The target is a DUF2325 domain-containing protein from Deferribacterales.

Target sequence: MTVSIVGGLDRLEKDYINAGKTLGVKTKVILKKQTHIADILENSDAIVLLTSNIAHGVASKARNISKQKNVPLFQVHNCSVKSVGGTIEKCLKLFDSGECMGDCINCSQFAKNA

Starting antibody Fv, with VH and VL each numbered sequentially: VH: EVKLLESGPGLVQPSQTLSLTCTVSGFSLNFFGVSWVRQPPGKGLEWIAAIWRNGDKYYNSALKSRLSINRDTSKSQVFLKMNSLQTEDTAIYFCTRQPNSDAFRYWGPGTMVTVSS VL: DIQMTQSPPSLSASLGDKVTITCQASQDIDMDVAWYQQKPGKAPRQLIRYGVPSTLGTPSRFSGSGSGRDFSFSISNVASEDIASYYCLQYKSLWTFGAGTKLEIK

A model of the two together, with the target as the first chain:
């Protein structure tokens, strides 16, 4: 499972990646606008959008890709390593049990007959 | 709970086309793809085809000319066709849940396909 | 295409032994390797993925290590229920299984 982390703090990038690795989740961290961001996000199994430290243009693009390409997106205000790790666990629960938890956009497909 | 179930003809003749169906439940094909993996009796595992959640298709290069993978997301079904069957195509065929570029955690029980006159 | 060279093709071990199976990739694949156990007539069971247990239910005596091209899978304290075939899988670019290792207990 690959999760893309959009936003957060430059100093915590390695810690975000290590939090994913501990859970067996490959992570990609997108801290700022870059080329090919759409390709990265649409090929992810889930997106974690850290809303406290993110440019509006990057946030809008992540939400648009989630909507257009059916990529689950979790919105999280707190960009601490603990908060990111907890959100990655929610991504795992979504893919293991189909439970839509927290502020997850486009997760309803797992519960569409519930 | 994630489930996959293969269905197919069991016995087919050489030169015919194999048609297999994977019926899935507990997840949407809009969020996960499906791969097919086969295993000849007494031999190893061989990945043969995948369809991703976005509809992109991937084939084992040695088999590509004979394979076609398709899906119907509304029926939660994935279809595999293999043309020009030979006895060497005798195998158990498994379908697996495909997260994008990742490994296979959830498997169906497999279906035996025997290619014989 | 990425090739996975798995060795040995078969192993014979005594109860309580530690055994190690290796896979070598034809190119750098980072840590994109999974390890499977398969018992006769059953679908493969993923034990290790990305160097960690695949689920909380994976026994702690199973472990995986390596990065780049060289990967190892170990079973400590081998038990009779470990009689199976074991496969590595690379998932960096498409999907390639190793040829497998059959484990037998003496």
């Amino acid at each position: 499972m690959t999760v893309s982390i959009v936003g957060g703090l430059d100093r915590l990038e390695k810690d975000y990646i290590n939090a994913g690795k501990t859970l067996g989740v490959k992570t990609k961290v997108i801290l700022k606008k870059q080329t090919h961001i759409a390709d990265i996000l649409e090929n992810s199994d889930a997106i974690v959008l850290l809303t406290s430290n993110i440019a509006h243009g990057v946030a809008s693009k992540a939400r648009n890709i989630s909507k257009q390409k059916n990529v689950p997106l979790f919105q999280v205000h707190n960009c601490s390593v603990k908060s990111v790790g907890g959100t990655i666990e929610k991504c795992l629960k979504l893919f293991d049990s189909g439970e839509c938890m927290g502020d997850c956009i486009n997760c309803s497909q797992f519960a569409k007959n519930a | 709970e994630v489930k996959l179930l293969e269905s197919g003809p069991g016995l087919v003749q050489p030169s015919q086309t194999l048609s297999l169906t994977c019926t899935v439940s507990g997840f949407s094909l809009n969020f996960f793809g499906v791969s097919w993996v086969r295993q000849p009796p007494g031999k190893g595992l061989e990945w043969i085809a995948a369809i991703w959640r976005n509809g992109d298709k991937y084939y084992n290069s040695a088999l590509k000319s004979r394979l076609s993978i398709n899906r119907d997301t509304s029926k939660s079904q994935v279809f595999l066709k293999m043309n020009s069957l030979q006895t060497e195509d005798t195998a158990i065929y498994f379908c697996t849940r495909q997260p994008n570029s990742d490994a296979f955690r959830y498997w169906g029980p497999g279906t035996m396909v025997t290619v014989s006159s | 295409d990425i090739q996975m060279t798995q060795s040995p093709p078969s192993l014979s071990a005594s109860l309580g032994d530690k055994v190690t199976i290796t896979c070598q990739a034809s190119q750098d694949i980072d840590m994109d390797v999974a390890w499977y156990q398969q018992k006769p007539g059953k679908a493969p069971r993923q034990l290790i993925r990305y160097g960690v247990p695949s689920t909380l239910g994976t026994p702690s005596r199973f472990s995986g290590s390596g990065s780049g091209r060289d990967f190892s899978f170990s079973i400590s304290n081998v038990a009779s229920e470990d009689i199976a075939s074991y496969y590595c899988l690379q998932y960096k670019s498409l999907w390639t299984f190793g040829a497998g290792t059959k484990l037998e207990i003496k």

All structures and effects on binding described here are computed, and none has been tested by experiment.

What happens when the starting design takes VL Arg49His/Tyr91Arg?

Prediction: a large loss. Framework residue VL Arg49 hydrogen-bonds to the backbone of target Gly24, while VL Tyr91 in CDR-L3 has no stable contact. The candidate cannot be placed reliably on the target. Histidine may be too short to replace arginine, but either substitution could be responsible.

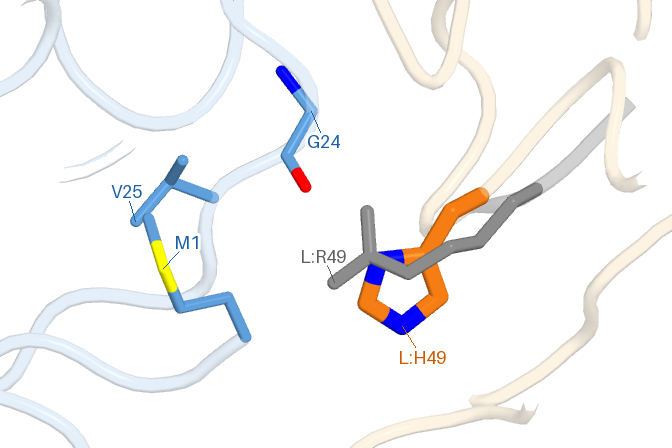
VL Arg49His near target Met1, Gly24 and Val25, with the old side chain gray, the new one orange and the target blue. The close-ups each come from a single predicted structure, whose polar contacts are dashed; the text goes by what most predictions agree on, which may be fewer bonds.

How does VH Ser28Gly, in CDR-H1, compare with the starting design?

Prediction: essentially no change. The serine has no persistent contact, and glycine only grazes target Asn113, so the side chain seems dispensable. The starting design remains the baseline.

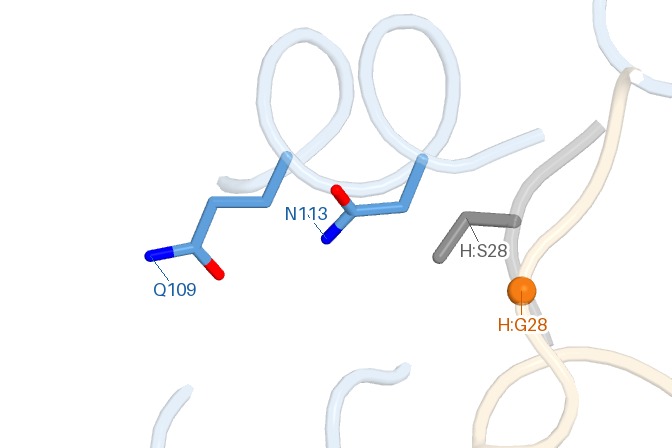
VH Ser28Gly beside target Gln109 and Asn113.

What follows from VH Phe32Leu, in the same loop?

Prediction: a large gain. Leucine packs against target Phe95 and Phe110, just as phenylalanine does. A smaller, more flexible hydrophobic side chain may fit these rings better, although the unchanged partners leave the gain unexplained. This candidate becomes the baseline.

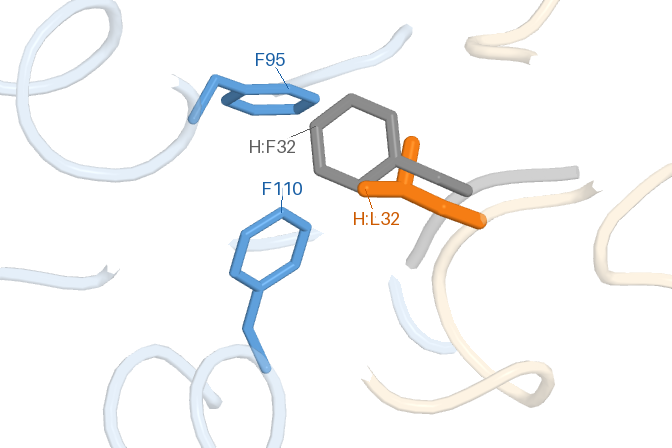
VH Phe32Leu with target Phe95 and Phe110.

How does the new baseline respond to VH Phe31Glu/Pro99Asn?

Prediction: the loss is large, and no dependable binding pose emerges. In the baseline, VH Phe31 rests against target Asn70, Pro72, Asn106, Gln109 and Phe110, while VH Pro99 in CDR-H3 brushes target Asp45. Burying a charge in place of the ring is probably costly, and removing proline may also loosen its loop.

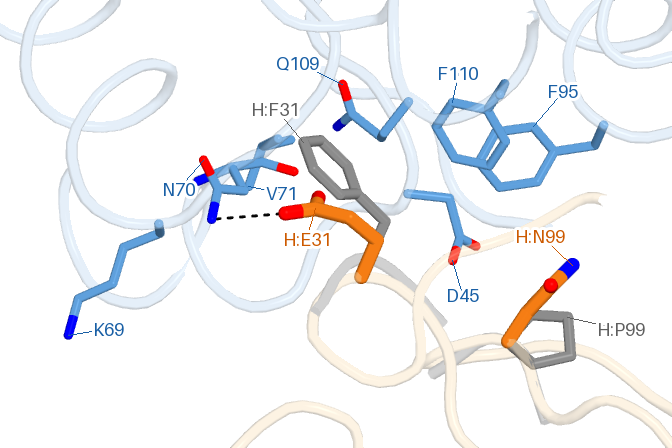
VH Phe31Glu/Pro99Asn amid target Asp45, Asn70, Phe95, Gln109 and Phe110.

What about VH Phe27Pro/Asp102Lys?

Prediction: a large loss. Proline at VH 27 packs on target Phe110, where phenylalanine only skims the target's C-terminal end. Lysine at VH 102 removes a like-charge pairing with target Asp45, but gives up aspartate's packing and hydrogen bond with target Met1. Other contacts shift too: VH Asn30 loses its bond to target Asn70, and VH Arg97 its bond to target Phe95. The damage cannot be assigned to one substitution.

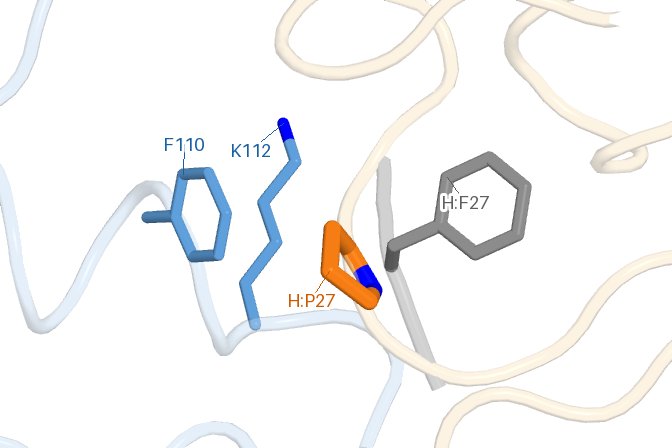
VH Phe27Pro near target Phe110 and Lys112.

Where does VH Tyr58Ser/Arg105Lys leave the design?

Prediction: it makes a large gain. VH 58, in CDR-H2, has no lasting target contact with either residue, and lysine at VH 105 keeps arginine's salt bridge to target Asp96. The differences lie elsewhere in CDR-H3: VH Ser101 now hydrogen-bonds to target Met1, Thr2 and Asp45, and VH Asp102 no longer sits close to the like charge of target Asp45. The loop may be better seated, though neither substitution is tested alone. Both enter the baseline.

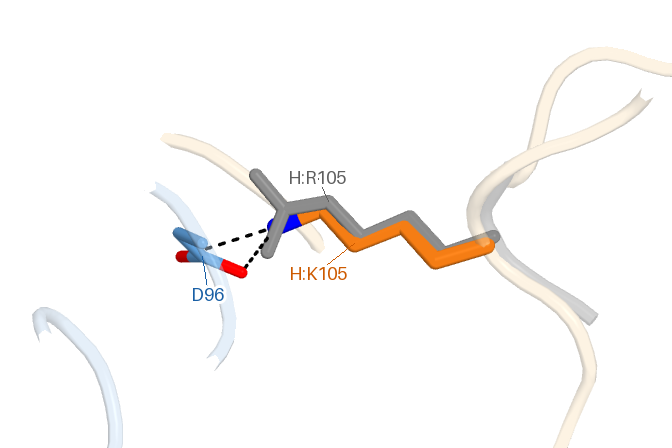
VH Arg105Lys with target Asp96.

What is the effect of VL Tyr50Lys, in CDR-L2?

Prediction: a large loss, with no convincing pose for the complex. The tyrosine lies across target Lys21, Gly24, Val25 and Lys26. An aromatic ring suits the hydrocarbon stems of lysines, whereas another lysine removes that flat surface and probably repels their charges.

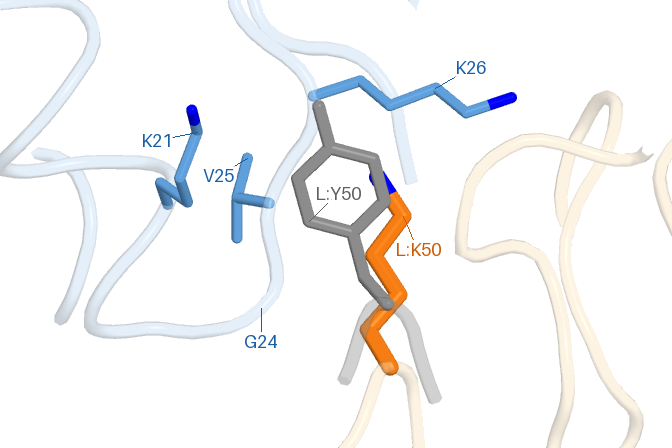
VL Tyr50Lys facing target Lys21, Gly24, Val25 and Lys26.

How does VH Gly26Thr/Phe31Leu fare?

Prediction: it suffers a large loss. VH 26 stays at the fringe, near target Ala114. Leucine at VH 31 packs on target Pro72, Phe95 and Phe110, abandoning the ring's contacts with target Asn70, Asn106 and Gln109. A backbone bond that the baseline now makes between VH Ser28 and target Phe110 also disappears. Hydrophobicity alone may not suffice at VH 31, though replacing glycine could strain the loop too.

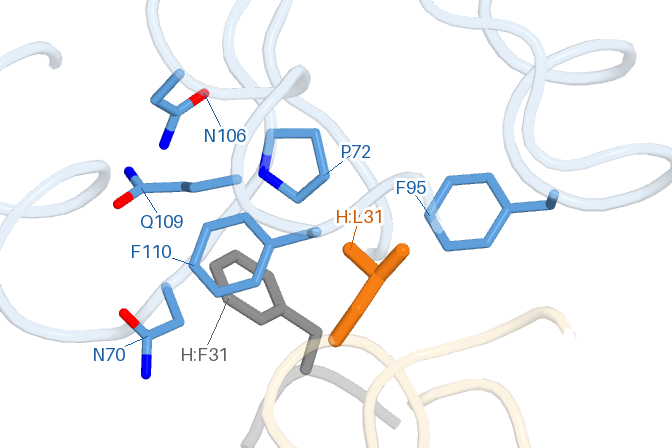
VH Phe31Leu among target Asn70, Pro72, Phe95, Asn106, Gln109 and Phe110.

What comes of combining VH Phe31Ser with VL Arg49Tyr?

Prediction: a large loss. The serine hydrogen-bonds to target Asn70 and touches target Phe110, but no longer reaches target Asn106 or Gln109. The tyrosine trades arginine's bond to target Gly24 for one to the target Met1 backbone, and packs along target Gly24, Val25 and Lys26. Meanwhile, VH Ser101 loses its bonds to target Met1 and Thr2. The new contacts apparently fail to compensate, and the two effects cannot be separated.

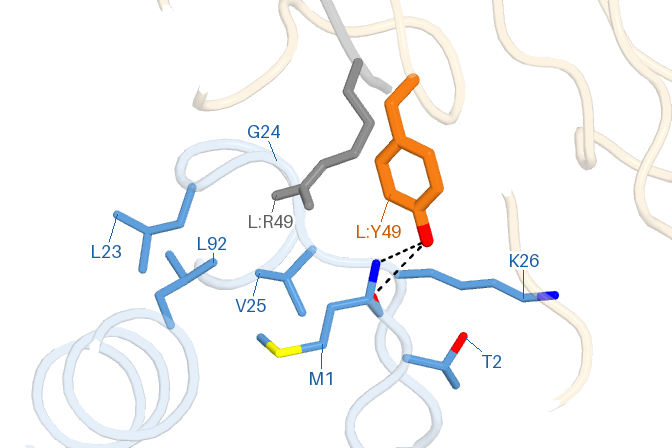
VL Arg49Tyr near target Met1, Gly24, Val25 and Lys26.

What does VH Arg53Gly do in CDR-H2?

Prediction: the result is a large loss. Arginine donates hydrogen bonds to the backbone of target Glu42 and Ser44, at the end of a helix, and glycine has nothing to put in their place. CDR-H1 also loses its bonds to target Asn70 and Phe110, suggesting that the arginine helps position the wider interface.

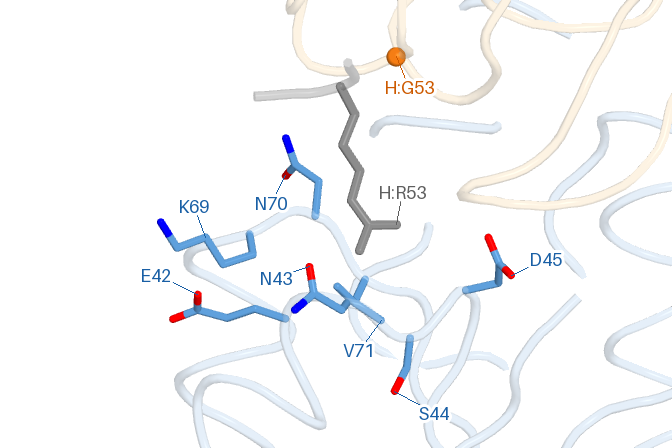
VH Arg53Gly near target Glu42, Asn43, Ser44 and Asp45.

And VH Phe31Thr on its own?

Prediction: a loss. Threonine keeps the packing with target Gln109 and Phe110 but not with target Asn70 and Asn106, and the backbone bond from VH Ser28 to target Phe110 goes. This isolated substitution suggests that the ring's breadth matters, in keeping with the paired candidates carrying glutamate, leucine or serine here.

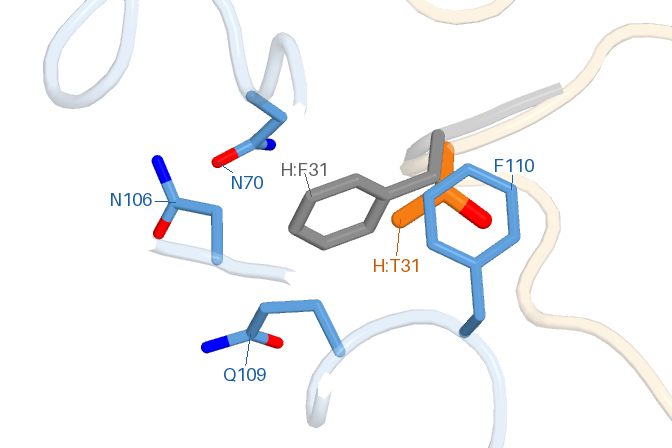
VH Phe31Thr with target Asn70, Asn106, Gln109 and Phe110.

What happens with VL Asp30Asn, in CDR-L1?

Prediction: no appreciable change. A salt bridge to target Lys26 dwindles to a glancing contact. VL Asp32 also pairs with that lysine in the baseline, which may make this bridge redundant. The baseline keeps its aspartate.

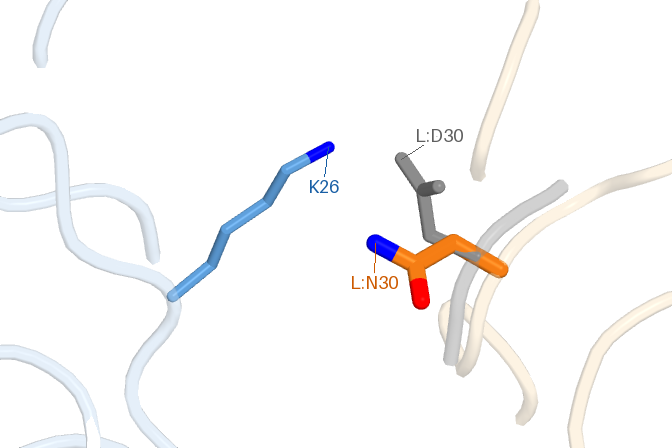
VL Asp30Asn beside target Lys26.

How do things stand after VH Arg97Gly/Ser101Asp, both in CDR-H3?

Prediction: a large loss, and the model finds no reliable placement. In the baseline, VH Arg97 bonds to the backbone of target Phe95, and VH Ser101 to target Met1, Thr2 and Asp45. Glycine removes the arginine's hydrogen-bond donors, while aspartate would put a negative charge near target Asp45. Either could be disruptive.

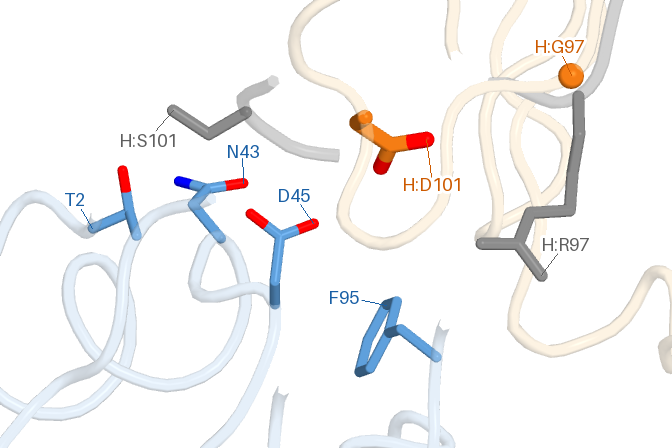
VH Arg97Gly/Ser101Asp laid onto the baseline's pose, with target Thr2, Asn43, Asp45 and Phe95.

What does VH Ser28Ala bring?

Prediction: little difference. Alanine keeps serine's backbone-to-backbone hydrogen bond with target Phe110. As with glycine earlier, the hydroxyl appears unnecessary. The substitution is not carried forward.

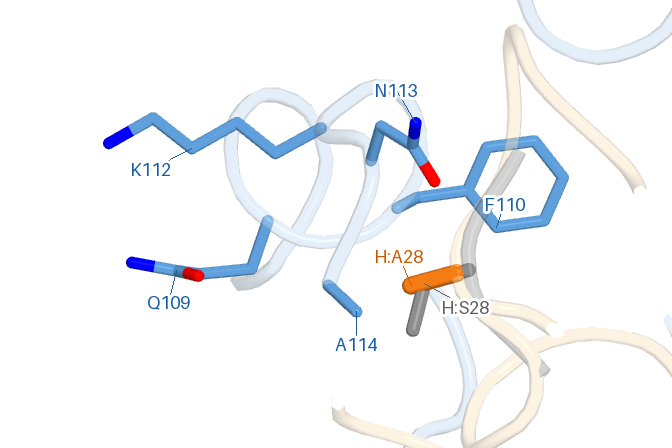
VH Ser28Ala near target Gln109, Phe110, Lys112, Asn113 and Ala114.

What is the outcome of VH Asn30Glu/Asn100Tyr?

Prediction: the candidate is about level with the baseline, which stays. The backbone bonds from VH 30 to target Asn70 and from VH 100 to target Asp45 both survive. Tyrosine replaces asparagine's bond to the target Asn43 backbone with packing and a hydrogen bond to that same residue. Reliance on main-chain atoms may explain the tolerance.

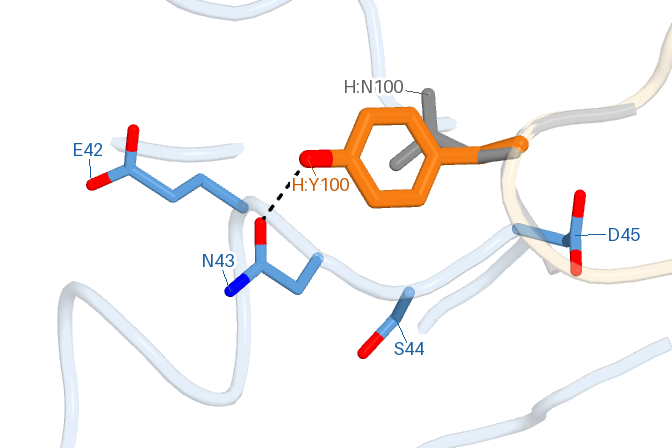
VH Asn100Tyr near target Glu42, Asn43, Ser44 and Asp45.

The best design overall carries VH Phe32Leu/Tyr58Ser/Arg105Lys, with a confidently modelled interface and a large predicted gain over the start.

Final sequence: VH: EVKLLESGPGLVQPSQTLSLTCTVSGFSLNFLGVSWVRQPPGKGLEWIAAIWRNGDKSYNSALKSRLSINRDTSKSQVFLKMNSLQTEDTAIYFCTRQPNSDAFKYWGPGTMVTVSS VL: DIQMTQSPPSLSASLGDKVTITCQASQDIDMDVAWYQQKPGKAPRQLIRYGVPSTLGTPSRFSGSGSGRDFSFSISNVASEDIASYYCLQYKSLWTFGAGTKLEIK

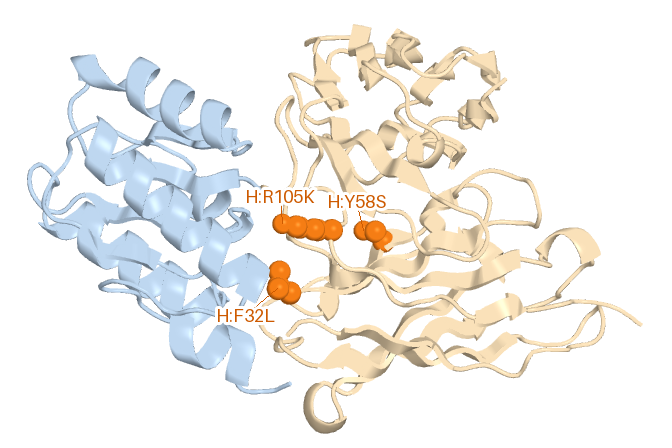
The final complex, with the target pale blue, the binder pale orange and the side chains that differ from the start as orange spheres.

What, then, does this target want from a binder? Around target Phe95 and Phe110, the predictions favor hydrophobic side chains of particular shapes: a broad aromatic ring at VH 31 and leucine at VH 32. They also favor an aromatic at VL 50 across target Lys21 and Lys26, with an acidic neighbor such as VL Asp32.

Exposed target backbone is matched by arginines at VH 53, VH 97 and VL 49, though only VH 53 is tested alone. In CDR-H3, the favored arrangement has a small polar residue at VH 101, aspartate at VH 102 against target Met1, and a positive charge at VH 105 for target Asp96, with lysine there preferred when accompanied by serine at VH 58.

VH 28, VL 30 and, as a pair, VH 30 and VH 100 appear to tolerate change. The predictions argue against shrinking VH Phe31, removing the backbone-binding arginines, or placing like charges next to the target's lysines or its Asp45.